# Side-chain replacements in a nanobody directed at a bacterial SnoaL-like protein

A loop tyrosine marked one edge of the binding site on the target, a bacterial SnoaL-like domain-containing protein. The rest of the site spanned neighbouring strands and a helix. The binder was a 126-residue nanobody. All structures and binding effects reported here were computed, and none was measured.

Target sequence: MLDAEKRALIERYVRAYNDFNVDAMLATLAPDIRFENYAGEQLTVDSDGIDAFRRLAEQAAAHFRQREQRLLSVSIGPKAALTRVAYRGVLAGPSGDYRSGTVIELEGTTEFTFASGLIAKIVDCS

Starting nanobody: EVQLVESGGGLVQAGDSLRLSCTASGRTSSIYYTAWFRQAPGKEREFVSVISARNGGTDYADSVRGRFSISADSAKNTVYLQMNSLKPEDTAVYYCAVATTYVPIGLVKGGIGLHWGQGTQVTVSS

A model of the two together, with the target as the first chain:
């Protein structure tokens, strides 16, 4: 893949995320997509395959009524891209100790790996 | 639903150890994370530690790293917080909390997506 194609694919994924469009997110992913979430160097959650990814994506989205990933930087290498991301979310409603409308902001990194013209692996670190 | 019972709090001297327990009941197979938070008088609730029920990955607040250790006994649906080298500054109500739907770990450390226990008092006298 050309660097421009990798960038365009990442931008499609992020736009779909921001639009709460899980189907459009999945359209950028390989059927055997690998997902990993790290706290520092500690793996906390992972999934294999498009069906498992959909379940995680739907659960995460349900916490928010608004959300935005904003790409702060994109560094593209031969097989992977590393992004720095500013995240903003507005909580969907009260649940336990949560108040509806609370704004959450944080920064993290996402690594994207590509295969066959699609995103094959996503590694979120925060 | 998931119900949480914390135990093991008490009054100790500086330098002592305590072990807190958090036992979960109900739909425990849905748990992604178990976390400990604490709240000292006049302060906001703060993150202490988290363990993933999926991959065993852990994280700690810097103020307790190296002194506190989180672990799980899945057969007992129990998560432990071993607190060594206790300081007066560790005095707080300690809360167990669980995430029963996926939420990125960075949000969990901010207290997002959690069901909370009732808390257990830990008092460390000088």
């Amino acid at each position: 893949m050309l660097d421009a194609e990798k960038r365009a694919l990442i931008e499609r994924y992020v736009r779909a995320y921001n639009d709460f469009n899980v189907d459009a997110m999945l359209a950028t992913l390989a059927p055997d997509i690998r997902f990993e979430n790290y706290a520092g160097e500690q793996l906390t959650v992972d999934s294999d395959g498009i069906d498992a990814f959909r379940r995680l994506a739907e659960q995460a989205a349900a916490h928010f009524r608004q959300r935005e990933q904003r790409l702060l930087s994109v560094s593209i290498g031969p097989k992977a891209a590393l992004t720095r991301v500013a995240y903003r979310g507005v909580l969907a409603g009260p649940s336990g100790d949560y108040r509806s409308g609370t704004v959450i902001e944080l920064e993290g990194t996402t690594e994207f790996t590509f295969a066959s013209g699609l995103i094959a692996k996503i590694v979120d670190c925060s | 639903e998931v119900q949480l019972v914390e135990s093991g709090g008490g009054l100790v001297q500086a330098g002592d150890s305590l072990r807190l327990s958090c036992t979960a009941s109900g739909r425990t197979s849905s748990i992604y994370y178990t976390a400990w938070f604490r709240q000292a008088p006049g302060k906001e609730r703060e993150f202490v530690s988290v363990i993933s029920a999926r991959n065993g990955g852990t994280d700690y607040a810097d103020s307790v790293r190296g002194r506190f250790s989180i672990s799980a006994d899945s057969a007992k649906n129990t998560v432990y917080l071993q607190m060594n080298s206790l300081k007066p500054e560790d005095t707080a109500v300690y809360y167990c909390a669980v995430a029963t739907t996926y939420v990125p770990i960075g949000l969990v450390k901010g207290g997002i997506g959690l069901h909370w226990g009732q808390g257990t008092q830990v008092t460390v006298s000088s």

Residues were numbered sequentially along each chain, without an antibody numbering scheme. Each candidate was made from the working design, the best up to that point, and compared with it.

## CDR2 and the target strand

The first candidate carried N55I in CDR2, and its predicted binding was about the same as that of the working design. Binder Asn55 had packed against target Leu43 and Thr44 and formed hydrogen bonds with Asp46 and the backbone of Val45. Isoleucine gave up that hydrogen bonding but lay against Leu43, Thr44 and Val45, while the backbone of binder Thr58 gained a hydrogen bond to target Gln42. These changes may have roughly cancelled. The starting nanobody remained the working design.

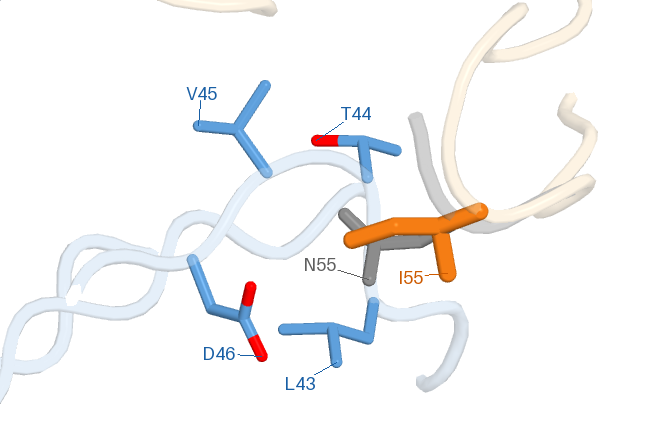
N55I beside target Leu43, Thr44, Val45 and Asp46, with the old side chain in gray, the new one in orange and target residues in blue. Only one of the repeated predictions is pictured each time, with dashes for its possible hydrogen bonds; the text counts only contacts that most of the models share.

## The CDR3 contact surface

With Y102L in CDR3, modelled binding moved sharply downward. Binder Tyr102 had rested against target Phe35, Val45, Leu56, Gln59 and Ala60, with a hydrogen bond to Asn37 and another from its backbone to Gln59. The leucine variant could not be placed reliably on the target. Leucine is hydrophobic but lacks the broad ring and the hydroxyl, so it probably could neither fill this surface nor satisfy Asn37.

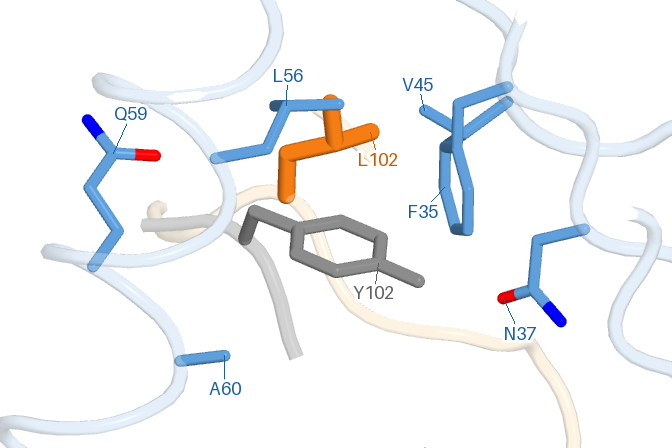
Y102L laid onto the earlier pose, among target Phe35, Asn37, Val45, Leu56, Gln59 and Ala60.

For T101P, one position earlier, the computed consequence for complex formation was a large loss. Binder Thr101 had contacted Gln59 and hydrogen-bonded to His63 on the target helix, whereas the proline variant had no dependable bound structure. Proline removes the hydroxyl and restricts the backbone, which may also have displaced the adjacent binder Tyr102.

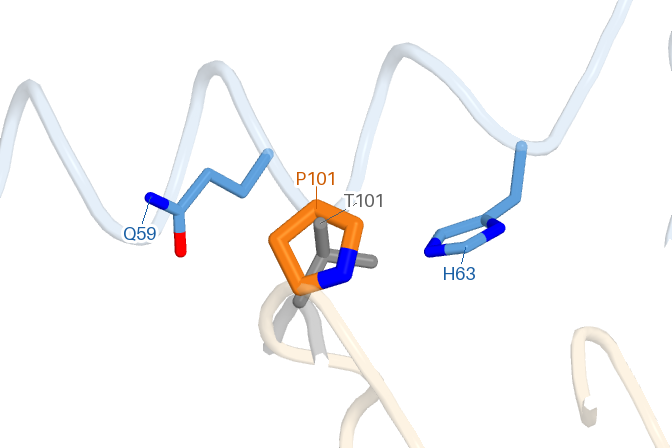
T101P beside target Gln59 and His63.

When I105F was introduced into CDR3, the target was predicted to find the nanobody a much looser partner. Binder Ile105 had lain against target Asn37 and Ala39, close enough for its backbone to hydrogen-bond to Asn37. The placement of the variant was uncertain. A rigid phenyl ring may have been too bulky for such a close approach to the strand.

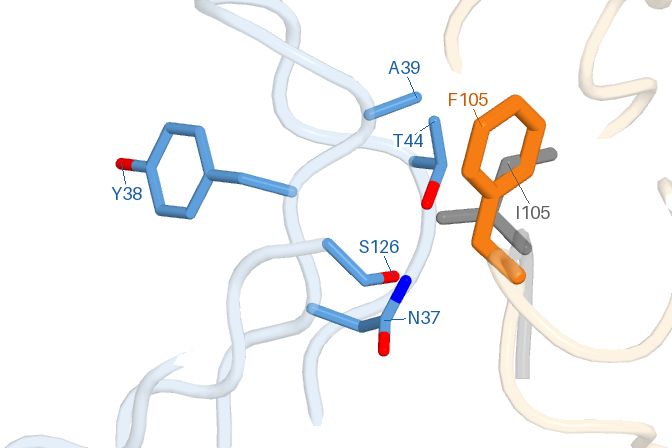
I105F near target Asn37, Tyr38, Ala39, Thr44 and Ser126.

The CDR3 replacement I112Y greatly weakened predicted binding. Binder Ile112 had occupied a hydrophobic patch formed by target Leu91, Tyr98 and Ile104, and no trustworthy complex emerged with tyrosine. The patch appeared better suited to a compact aliphatic group than to a longer ring with a polar tip.

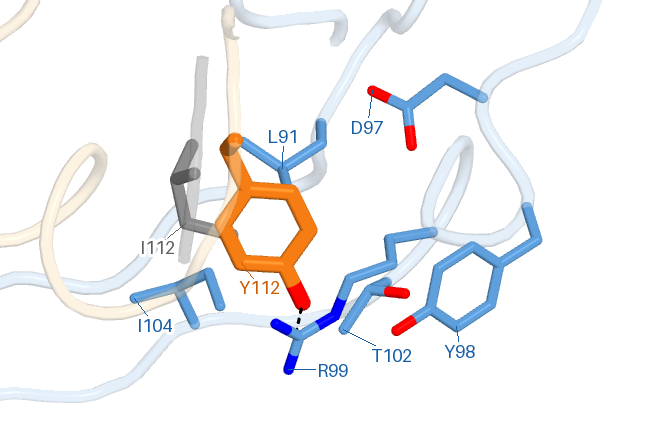
I112Y near target Leu91, Asp97, Tyr98, Arg99 and Ile104.

## The rim of the interface

After Y32R in CDR1, modelled binding fell steeply. Binder Tyr32 had covered Leu56 on the target helix and hydrogen-bonded to Gln59. The arginine variant found no well-defined position on the target. Arginine can donate hydrogen bonds, but its flexible, charged side chain was probably a poor substitute for an aromatic face against leucine.

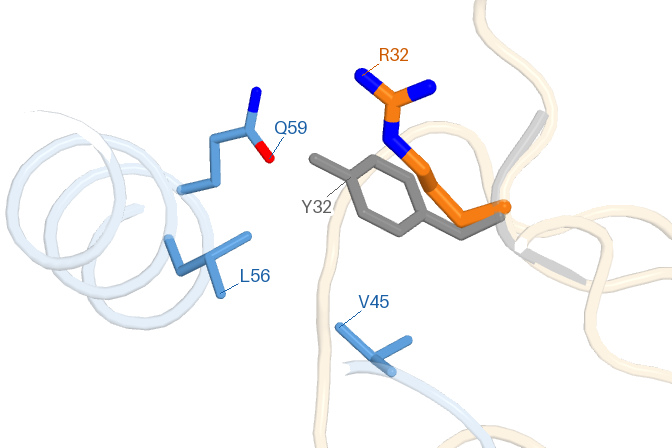
Y32R laid onto the earlier pose, near target Val45, Leu56 and Gln59.

The next candidate combined R54K in CDR2 with L114F in CDR3, and the computed effect on complex formation was a large loss. Binder Arg54 had only grazed target Thr44 and Val45, and binder Leu114 had made no persistent contact with the target. The variant yielded no reliable complex. The contacts did not explain this result, and neither replacement was tested alone.

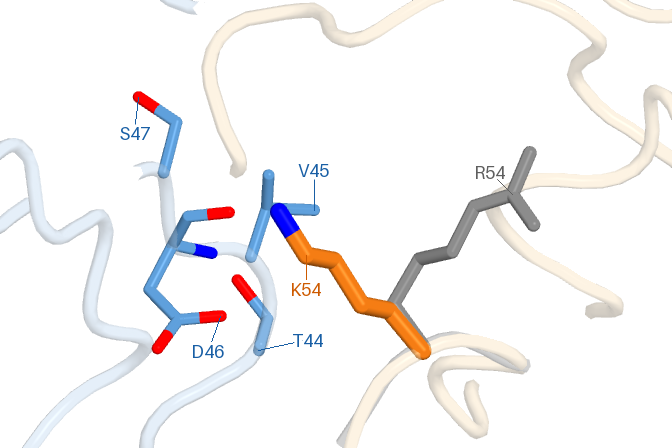
R54K laid onto the earlier pose, near target Thr44, Val45, Asp46 and Ser47.

With G111Y built into CDR3, the nanobody was expected to be a far looser partner. Binder Gly111 had made only glancing contact with target Tyr98, yet the variant's bound position was unresolved. Glycine permits backbone angles that other residues disfavor, so the loop may have needed that freedom or lacked room for a large side chain.

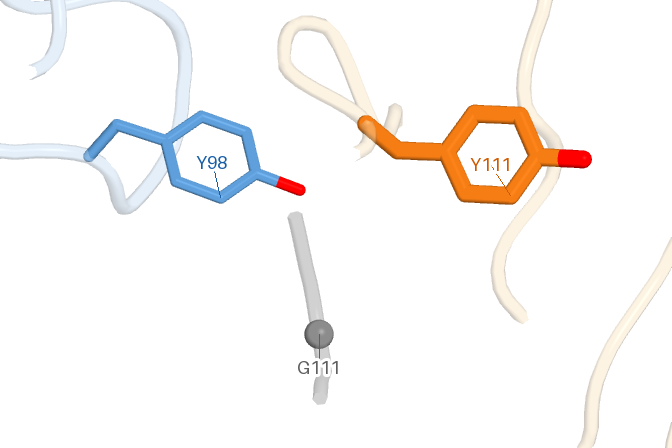
G111Y laid onto the earlier pose, beside target Tyr98.

## CDR2 and the middle of CDR3

A candidate pairing N55I in CDR2 with P104L in CDR3 improved predicted binding. Binder Ile55 again exchanged hydrogen bonds for packing, now along target Leu43 through Asp46, and the backbone bond from binder Thr58 to target Gln42 reappeared. Binder Pro104 had scarcely reached target Asn37 and Ala60, whereas leucine extended to Tyr87, Asp124 and Ser126.

Because N55I alone had made little difference, the added packing of binder Leu104 was the likelier source of the gain, although P104L was not tested by itself. This candidate became the working design, carrying both replacements.

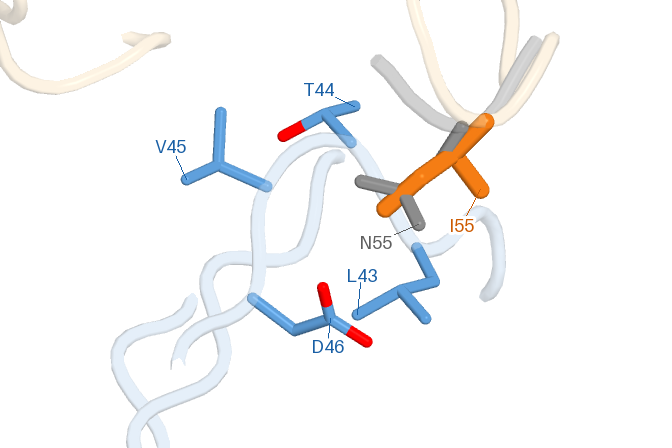
N55I in the paired candidate, beside target Leu43, Thr44, Val45 and Asp46.

With G110L added in CDR3, modelled binding moved upward. Binder Gly110 had formed a backbone hydrogen bond to target Tyr98, and leucine kept it without gaining any steady side-chain contact. The contacts therefore did not account for the improvement. One possibility was that leucine, with less backbone freedom than glycine, favored the bound shape of the loop. G110L was retained in the working design.

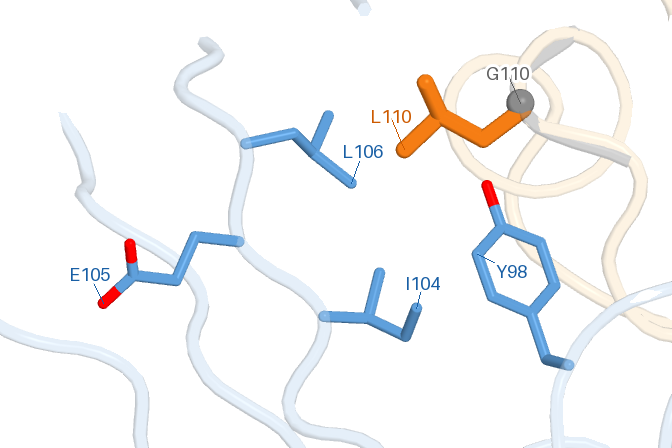
G110L near target Tyr98, Ile104, Glu105 and Leu106.

The replacement I55N restored the original CDR2 residue, and its computed consequence for complex formation was a gain. Binder Ile55 had offered only packing along the target strand. Asparagine kept contact with Leu43 and Thr44 and recovered the hydrogen bonds to Asp46 and the Val45 backbone, plausibly a better match for those polar groups.

The two residues had performed about equally in the starting nanobody, so this preference seemed to depend on the surrounding sequence. The working design now held Asn55, Leu104 and Leu110.

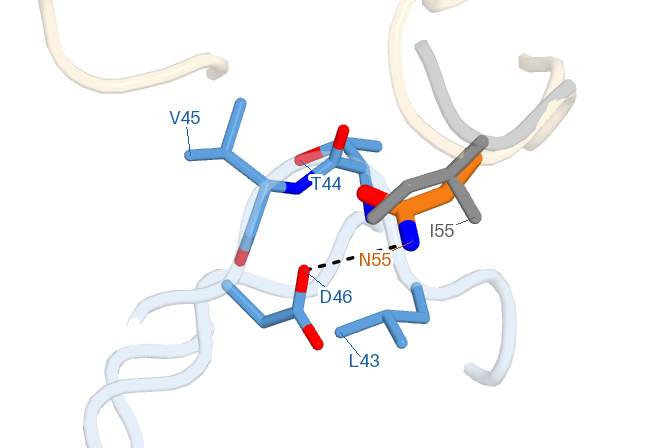
I55N beside target Leu43, Thr44, Val45 and Asp46.

## The CDR3 and CDR1 faces

Once L107F was placed in CDR3, the target was predicted to find the nanobody a much looser partner. Binder Leu107 had nestled against target Phe64 and Leu106, but the phenylalanine variant could not be positioned with confidence. Both side chains are nonpolar, which suggested a problem of size or shape.

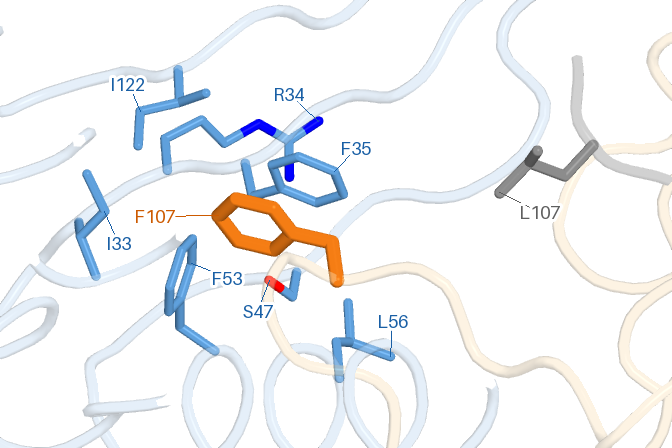
L107F laid onto the earlier pose, with target Ile33, Arg34, Phe35, Phe53, Leu56 and Ile122.

Together, L104E and L110A in CDR3 weakened predicted binding. Binder Leu104 had packed against target Tyr87, Asp124 and Ser126. Glutamate lost that packing and brought a negative charge close to the like charge of Asp124. Binder Ala110 preserved the backbone bond to target Tyr98, and the backbone of binder Gly111 gained one to target Ser95. Charge repulsion was a plausible cause of the decline, but the replacements were not separated, and neither was kept.

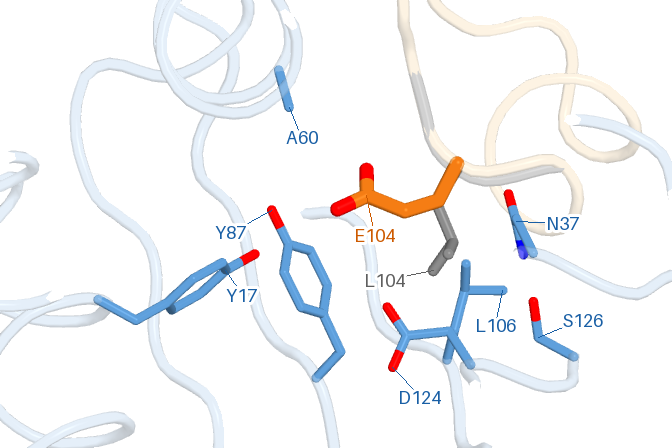
L104E among target Asn37, Ala60, Tyr87, Leu106, Asp124 and Ser126.

Following Y32T in CDR1, modelled binding dropped far below that of the working design. Binder Tyr32 had lain against target Leu56 and Gln59 and hydrogen-bonded to the latter. The threonine variant gave no dependable bound arrangement. Threonine retains a hydroxyl but has a much shorter reach. Taken with the arginine result, this suggested that hydrogen-bonding ability could not replace the ring.

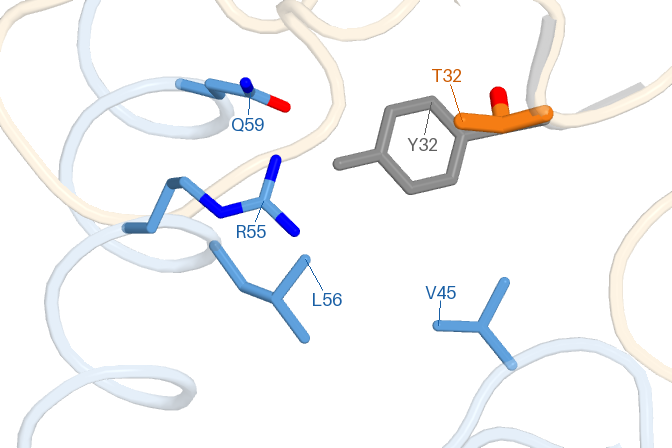
Y32T laid onto the earlier pose, near target Val45, Arg55, Leu56 and Gln59.

For L110I in CDR3, the computed result was a large loss in complex formation. Binder Leu110 had engaged target Tyr98 through its backbone, and the isoleucine variant had no well-supported placement. Isoleucine branches directly beside the backbone, unlike glycine, alanine and leucine, all of which had supported this hydrogen bond. That branching may have hindered the required loop conformation.

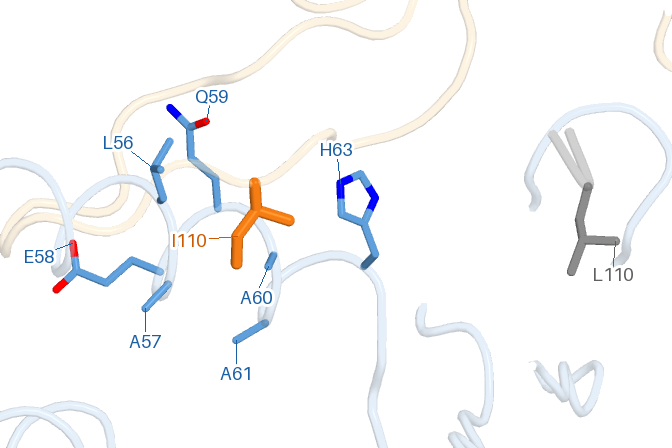
L110I laid onto the earlier pose, with target Leu56, Gln59, Ala60 and His63.

With G111R introduced into CDR3, the nanobody was expected to be a far looser partner. Binder Gly111 had only brushed target Ser95 in the working design, and the arginine variant's position on the target remained in doubt. Tyrosine had fared similarly despite its different chemistry, which pointed to limited space or a need for glycine's flexibility.

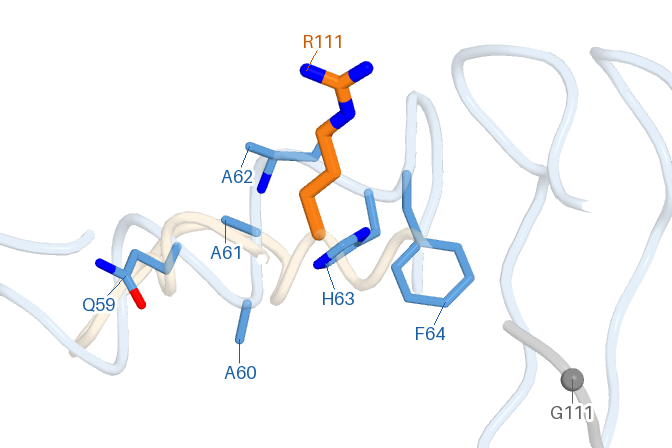
G111R laid onto the earlier pose, with target Gln59, Ala60, His63 and Phe64.

The combination of Y33D in CDR1 and D59S in CDR2 greatly weakened predicted binding. Binder Tyr33 had packed against target Thr44 and Val45 and hydrogen-bonded to Thr44, while binder Asp59 had rested on target Ala39. The nanobody shifted on the target, leaving Asp33 in marginal contact with target Tyr98 and Arg99, and Ser59 without a steady partner.

Hydrogen bonds were also lost from binder Asn55 to target Val45, binder Thr58 to target Gln42, and binder Tyr102 to target His63. Removing the ring may have loosened the hold on the strand, but the effect could not be assigned to either replacement alone.

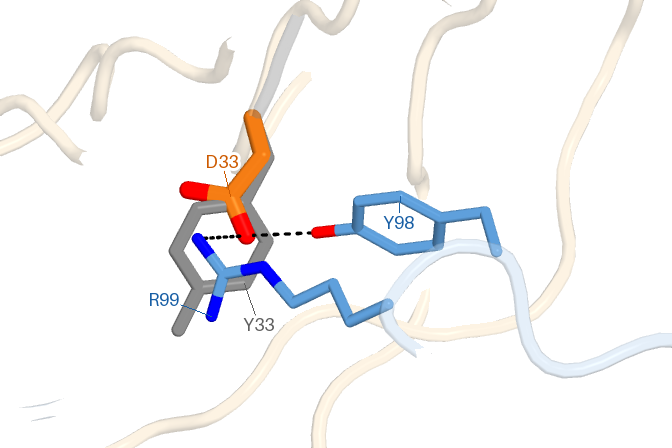
Y33D with the earlier binder laid onto the new pose, near target Tyr98 and Arg99.

## The complex and the target's preferences

The best design overall was the one obtained after I55N, which differed from the start only by P104L and G110L. Its predicted binding was far better than that of the starting nanobody, and its interface was modelled with confidence.

Final nanobody: EVQLVESGGGLVQAGDSLRLSCTASGRTSSIYYTAWFRQAPGKEREFVSVISARNGGTDYADSVRGRFSISADSAKNTVYLQMNSLKPEDTAVYYCAVATTYVLIGLVKLGIGLHWGQGTQVTVSS

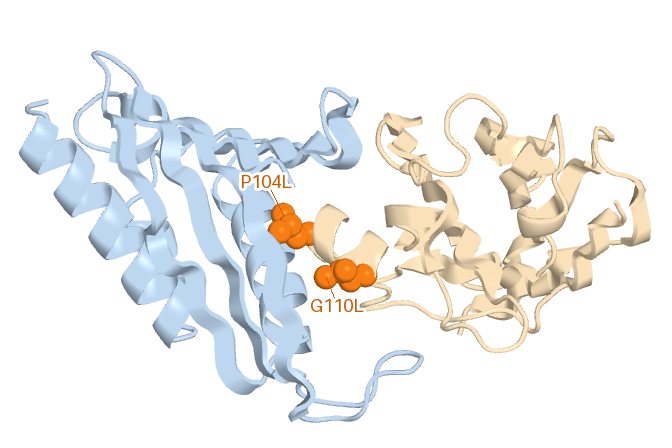
The whole final complex, with the target in pale blue, the binder in pale orange and side chains that differ from the start as orange spheres.

The predictions favored aromatic side chains with a hydroxyl at binder positions 102 and 32, the first spanning target Phe35, Asn37, Val45 and the helix, the second covering Leu56 and Gln59. Binder Thr101 supplied a small polar partner for target His63. Along the target strand from Leu43 to Asp46, they supported binder Asn55 and, less directly, Tyr33. Binder Ser52 bonded to target Thr44 and binder Arg45 formed a salt bridge with target Asp97, although neither binder residue was varied.

Elsewhere in CDR3, the predictions favored aliphatic side chains: Leu104 against target Tyr87, Ile105 against Asn37 and Ala39, Leu107 against Phe64 and Leu106, and Ile112 against Leu91, Tyr98 and Ile104. Beside the target's Tyr98 loop, they preferred leucine at binder position 110 and glycine at 111. They argued against aromatic rings at binder positions 105, 107 and 112, proline at 101, isoleucine at 110, large side chains at 111 and, more tentatively, a negative charge near target Asp124.